Q: The target is a MarR family transcriptional regulator from Caulobacterales: MECRPYSRPVGANPVAVLDNTAHEKDASMTSAAKRKAETEPTPSLGGLETTVGFVLRLAQVAVFKDLLAALKPFDLRVTDLSVLLVIEATPGLQQRAIGDMLRIQRPNLVIILDQLQARGLVRRDPVPGDRRSYALSITPEGAALLRGAKAAHAAHDRKVLEALGDLEKERMLTVLERIAAI

The starting design is a 94-residue minibinder: SDEDDALYAELYNIFTELMEPEIEEVEFYIDEEQAEELIEAISEKGLMDAARRYVYDYLEDAGDERVKDVESMDDLELMYAFGRGMFDAFFSAF

Predicted structure:
């Protein structure tokens, strides 16, 4: 019985529900459906369902929801995983480069890195000859946690790839990259 | 600054604990009651100045013209901008 004030915020998706399809309960469902069909127009998205932006948002939400569930055992958010992966792949990368690469605003990247450092998953090392720069690296504890998270991420990625059916992964990525470059 | 780094992380924890944002939300808006809840929690911890600095940094980095107004924002206006930045932090991508 958890009443979260945010579970139903005023700003919740205003397009979301044309009706509460939880519905006229089972016993009356047929009668309600018949009455709705005869007296009211059928609700429509007005063509939204074929627009790129709408469909992209639906796909993003579904993908992130599944990934968050996969990362829950590791207490990692989607952004945390992205940052850890980049740091592991490029030891010594400076903080600004991560922000540019992942398109994360500076103060938000600061939040992420501070939390990861507080958990002992990343560290900063001084850069020889540059007193204002720190090289970011993953710690042994971070590497161990990331090993498990990578396996969960890989399982998640396979689910997404299965949804593509006959479409090639590389073609999908190319299209998405072109869209991201607008 | 280094001090701001830890304060911004604390502000984020307050935001996520109180607002509990969900991944399936298309757009995130806080209403006035939620903004007042954030104001109360942030003020109780003495973090309202840090929240203003966070909003300034967020808008400045985004190139948002509202950055010039941050010093004059009242607490409600500030929380609406704060909520936007924190929601972006929640949804920041790969």
């Amino acid at each position: 019985m958890e009443c979260r004030p945010y579970s139903r915020p005023v700003g919740a998706n205003p397009v979301a529900v044309l009706d509460n399809t939880a519905h006229e309960k089972d016993a009356s469902m047929t009668s309600a459906a018949k009455r709705k069909a005869e007296t009211e127009p059928t609700p429509s998205l007005g063509g939204l369902e074929t627009t790129v932006g709408f469909v992209l948002r639906l796909a993003q939400v579904a993908v992130f929801k599944d990934l968050l569930a996969a990362l829950k055992p590791f207490d990692l958010r989607v952004t945390d995983l992205s940052v850890l992966l980049v740091i592991e792949a490029t030891p010594g990368l400076q903080q600004r480069a991560i922000g540019d690469m992942l398109r994360i605003q500076r103060p938000n990247l600061v939040i992420i890195l501070d939390q990861l450092q507080a958990r002992g998953l990343v560290r900063r090392d001084p850069v020889p000859g540059d007193r204002r720069s720190y090289a970011l690296s993953i710690t042994p504890e971070g590497a161990a946690l990331l090993r498990g998270a990578k396996a969960a991420h890989a399982a998640h990625d396979r689910k997404v790839l299965e949804a593509l059916g006959d479409l090639e992964k590389e073609r999908m990525l190319t299209v998405l990259e072109r869209i991201a470059a607008i | 600054s280094d001090e701001d780094d830890a304060l911004y992380a604390e502000l984020y924890n307050i935001f996520t604990e109180l607002m509990e944002p969900e991944i399936e939300e298309v757009e995130f808006y806080i209403d006035e009651e939620q903004a007042e809840e954030l104001i109360e929690a942030i003020s109780e911890k003495g973090l309202m100045d840090a929240a203003r600095r966070y909003v300034y940094d967020y808008l400045e980095d985004a190139g948002d013209e509202r950055v010039k107004d941050v010093e004059s924002m009242d607490d409600l206006e500030l929380m609406y901008a704060f909520g936007r930045g924190m929601f972006d932090a929640f949804f920041s991508a790969f």

How does it sit?

A: Binder helix 3 lies against target Gln105 through Asn108. Helix 1 reaches from target Ile111 to Phe64, while helix 5 and the tail meet target Asn108, Thr79 and Phe64. All structures and changes in binding described here are predictions, not measurements.

Q: What do Ala6Tyr and Tyr54His do to the binder?

A: Ala6 grazes target Asp114, while Tyr54 rests on target Pro107 and hydrogen-bonds to Asn108. The variant is predicted to bind far worse, with no reliable pose. Histidine may be too short to replace tyrosine, though either substitution could be responsible. The start remains the parent, the design that variants build on.

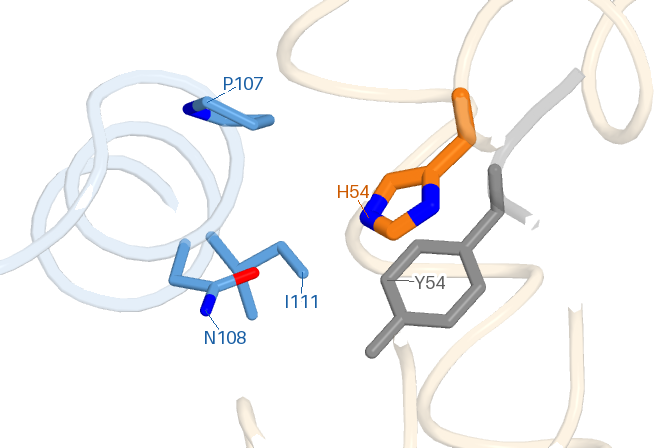
Tyr54His is shown with the old side chain gray, the new one orange, and target Pro107, Asn108 and Ile111 blue. Here and below, any dashes link polar atoms that lie close in one sampled model; the description keeps to bonds found in a majority of the models.

Q: What about Phe90Leu with Ala93Gly?

A: Phe90 in helix 5 has no stable contact, and Ala93 in the tail brushes target Thr79, Leu102 and Ile104. This pair is predicted to bind better and becomes the parent. The binder shifts, Leu90 meets target Arg77, and the backbones of Leu90 and Gly93 hydrogen-bond to target Thr79 and Ser82, respectively. Smaller side chains may let the backbone approach, but neither earns the credit alone.

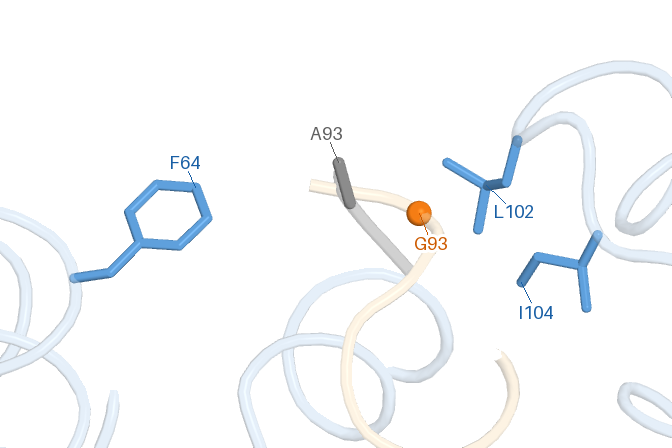
Ala93Gly is shown with target Phe64, Leu102 and Ile104.

Q: And Tyr29Gln with Ala62Thr?

A: Loop residue Tyr29 has no lasting contact, and Ala62 in helix 3 skims target Gln105. Predicted binding is about the same, so the parent stays. Thr62 settles against target Gln105, but binder Leu90 loses its backbone hydrogen bond, perhaps offsetting the gain.

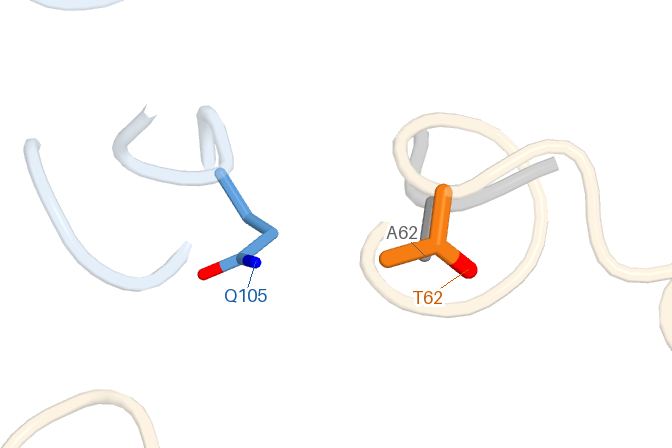
Ala62Thr appears beside target Gln105.

Q: How does Tyr29Leu fare?

A: It replaces the same unengaged tyrosine, and the variant is predicted to bind much like the parent, which is kept. Leu29 only grazes target Tyr6, probably burying too little surface to help.

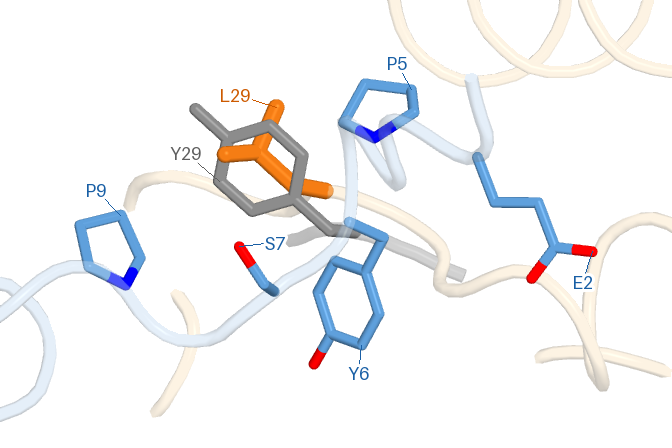
Tyr29Leu is drawn with target Pro5, Tyr6 and Pro9.

Q: What happens with Glu77Ser?

A: Glu77 in helix 5 has no regular partner on the target. Predicted binding hardly changes, and the parent stands. Ser77 is equally unengaged, which may explain the tolerance, although the pose moves.

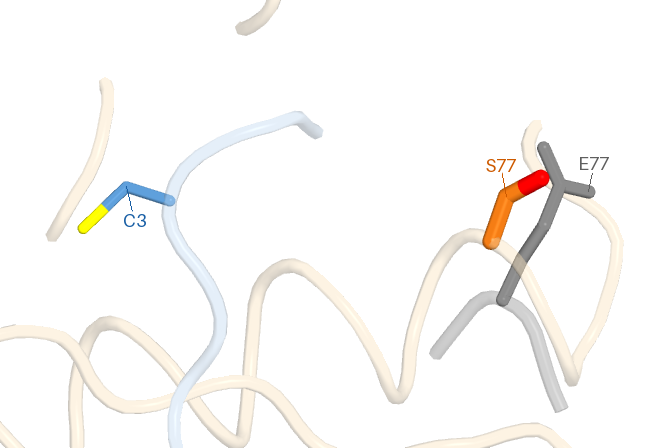
Glu77Ser is shown with target Cys3.

Q: And Glu24His with Phe94Gln?

A: Glu24 in helix 1 forms a salt bridge with target Lys65, and terminal Phe94 nestles against target Phe64, Leu67 and Val78. The variant is predicted to bind about as well and is not kept. Neither new residue holds a contact. The shifted binder gains contacts with target Gln60, Gln105 and Thr79, which may compensate.

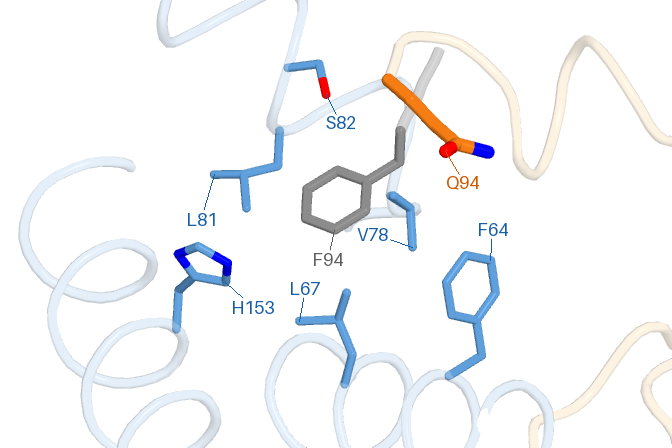
Phe94Gln appears among target Phe64, Leu67, Val78 and Leu81.

Q: What of Tyr54Glu with Leu90Val?

A: Tyr54 engages target Pro107 and Asn108, and Leu90 engages target Arg77 and Thr79. This variant is predicted to bind far worse and is dropped. No dependable pose emerges. Glutamate lacks a ring to lay against proline, a plausible cause, but valine's poor fit in helices could also contribute.

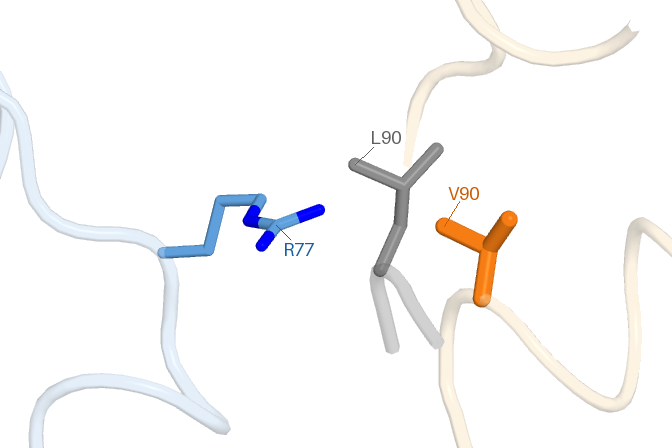
Leu90Val is drawn beside target Arg77.

Q: What does Glu32Arg do?

A: Glu32 in helix 2 makes no sustained contact. Reversing its charge leaves predicted binding similar, and the parent is retained. The pose shifts, but Arg32 finds no partner either, so charge here seems unimportant.

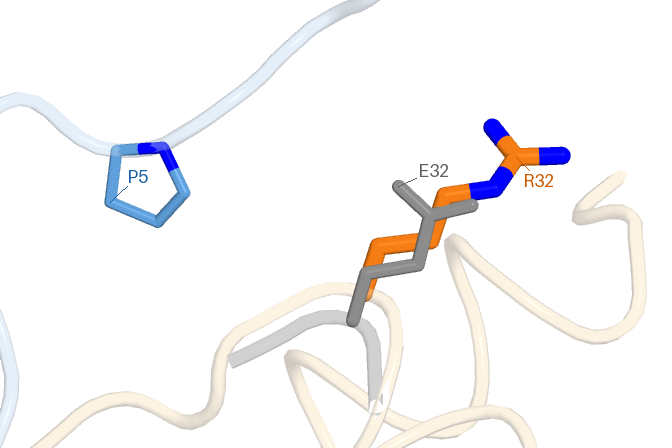
Glu32Arg is shown with target Pro5.

Q: How about Tyr29Glu with Leu90His?

A: Tyr29 is still unengaged, while Leu90 lies against target Arg77 and bonds through its backbone to Thr79. The variant is predicted to bind better, and both substitutions carry forward. In a shifted pose, Glu29 meets target Tyr6 and binder Ser92 rests on target Thr79, while His90 only brushes target Arg77. Other contacts disappear, so the contacts do not clearly explain the gain, and neither substitution is isolated.

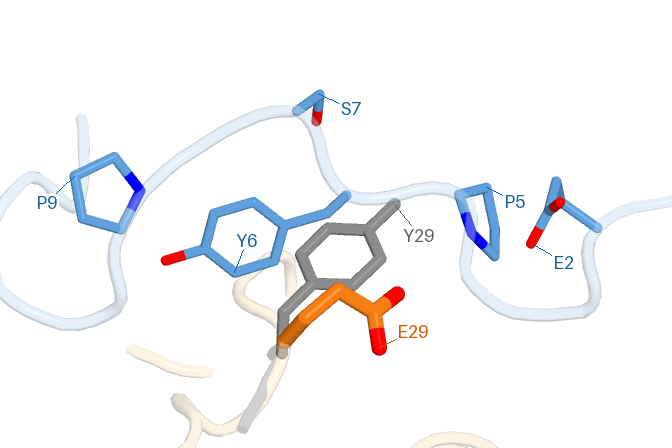
Tyr29Glu appears with target Pro5, Tyr6 and Pro9.

Q: And Asp57Arg?

A: Asp57 in helix 3 forms a salt bridge with target Arg106 and touches Pro107. With arginine, the design is predicted to bind worse, so aspartate stays. Binder Arg57 keeps the proline contact but loses the bridge, probably because like charges now face each other. Binder Asp61 pairs with target Arg106 instead, apparently without making up the loss.

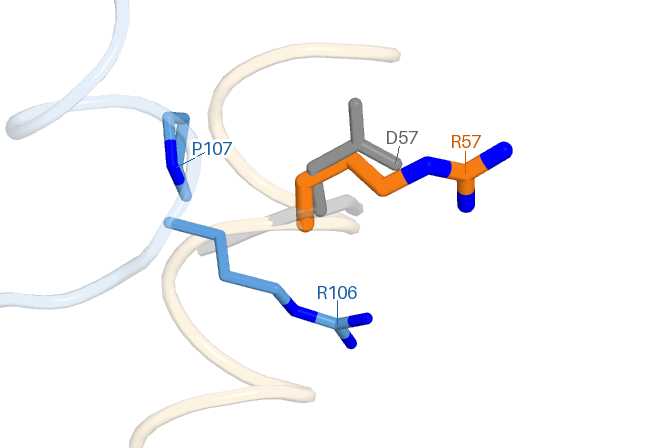
Asp57Arg is drawn with target Arg106 and Pro107.

Q: What happens with Phe28Thr?

A: Loop residue Phe28 lies against target Arg8, Pro9 and Val10. The variant is predicted to bind better and becomes the parent. Thr28 merely skims target Arg57, but the binder resettles: its Glu24 and Glu25 form salt bridges with target Lys72 and Lys65, respectively, and its Val26 meets target Val61. Removing the bulky ring may free this stretch to fit the target helix.

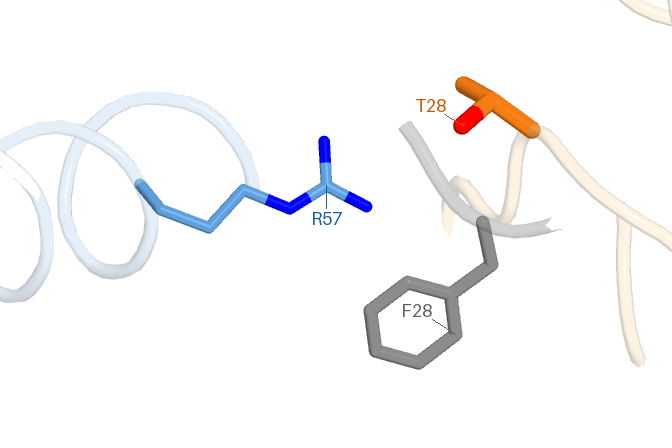
Phe28Thr is shown near target Arg57, with the old binder laid onto the new pose.

Q: What about Tyr12Arg with Tyr54Glu?

A: Tyr12 in helix 1 covers target Ile111 and Gln115, and Tyr54 still holds target Pro107 and Asn108. The pair is predicted to bind far worse, leaving the parent in place. The variant has no trustworthy pose. Charged side chains probably suit the nonpolar isoleucine and proline poorly, though the share due to Tyr12Arg is unknown.

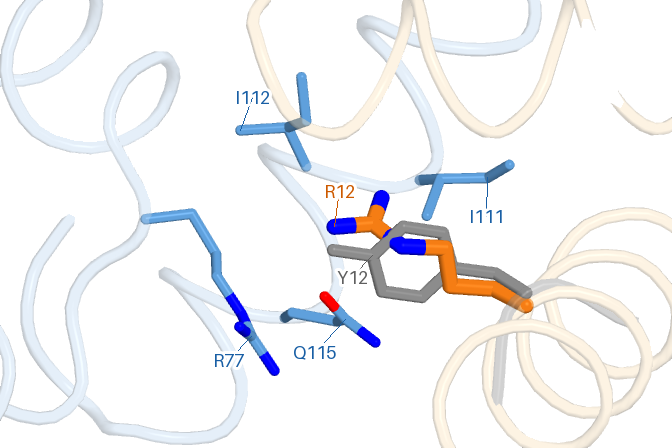
Tyr12Arg appears with target Arg77, Ile111, Ile112 and Gln115, the variant laid onto the parent's pose.

Q: How does Arg84Glu fare?

A: Arg84 in helix 5 has no persistent contact. Predicted binding is essentially unchanged, and the parent stays. Glu84 also lacks a partner, which probably explains the tolerance.

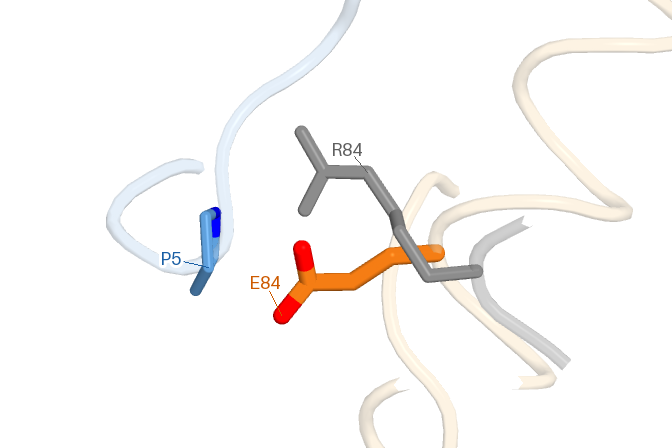
Arg84Glu is shown with target Pro5.

Q: And Ile23Asp with Tyr54Ser?

A: Ile23 in helix 1 lightly touches target Leu68, and Tyr54 sits on target Pro107 and Asn108. This variant is predicted to bind far worse and is set aside. Its placement is uncertain. Serine keeps a hydroxyl but lacks tyrosine's reach and ring, which may matter, as may putting a charge near leucine. Every variant replacing Tyr54 suffers a large predicted loss, but each carries a second substitution, so the tyrosine's importance remains an inference.

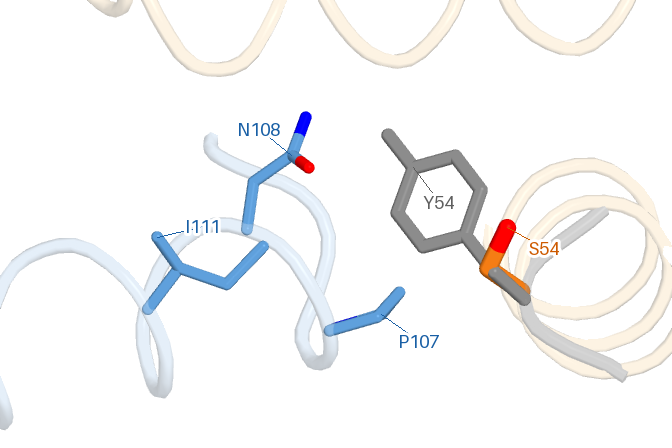
Tyr54Ser appears with target Pro107, Asn108 and Ile111, the variant laid onto the parent's pose.

Q: What do Glu27Tyr and Glu29Tyr do?

A: In the parent's loop, Glu27 grazes target Arg57 and Glu29 now has no stable contact. The variant is predicted to bind far worse and is dropped. Tyr27 only brushes target Arg57 and Gln60, and Tyr29 skims target Pro9. The pose shifts and the salt bridges to target Lys65 and Lys72 break, suggesting that a bulkier, less acidic loop fits poorly.

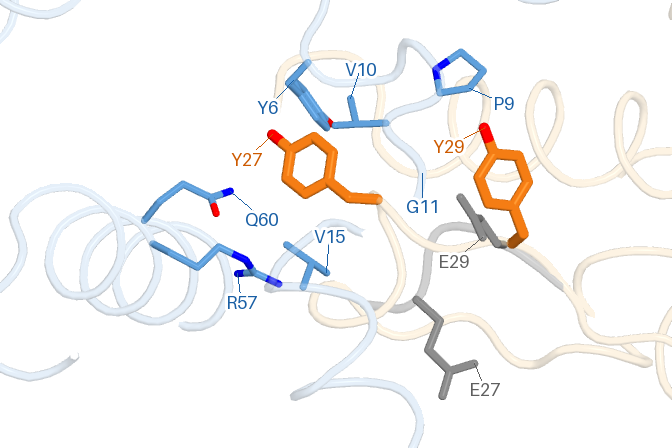
Glu27Tyr and Glu29Tyr are drawn with target Pro9, Arg57 and Gln60, the old binder laid onto the new pose.

Q: Which design is best overall?

A: The one carrying Phe28Thr, Tyr29Glu, Phe90His and Ala93Gly is predicted to bind far better than the start, with a confidently modelled interface: SDEDDALYAELYNIFTELMEPEIEEVETEIDEEQAEELIEAISEKGLMDAARRYVYDYLEDAGDERVKDVESMDDLELMYAFGRGMFDAHFSGF

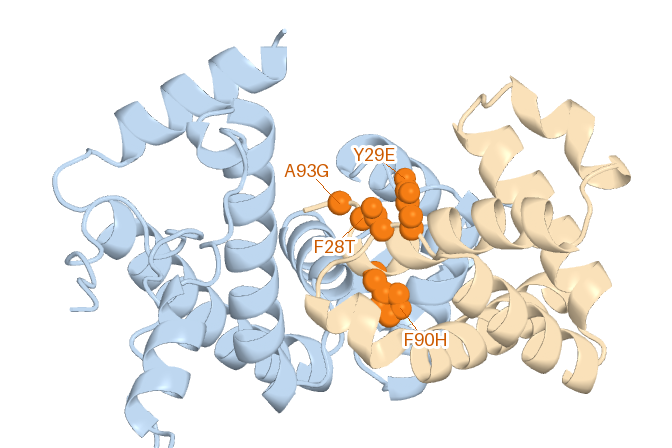
The final complex shows the target pale blue, the binder pale orange, and side chains that differ from the start as orange spheres.

Q: What does this target want from a binder?

A: The predictions favor aromatic side chains at binder positions 8, 12 and 54 over target Pro107 and Ile111, with Tyr54 hydrogen-bonding to target Asn108. They favor acids at 57, near target Arg106, and at 24 and 25, facing target Lys72 and Lys65, followed by nonpolar Val26 and a polar loop. Binder residues 89 to 93, ending in glycine, offer backbone hydrogen bonds to target Thr79 and Ser82. Binder Phe94 covers a hydrophobic patch but appears replaceable. The predictions argue against replacing Tyr54, putting a positive charge at 57, or crowding positions 27 to 29 with aromatic rings.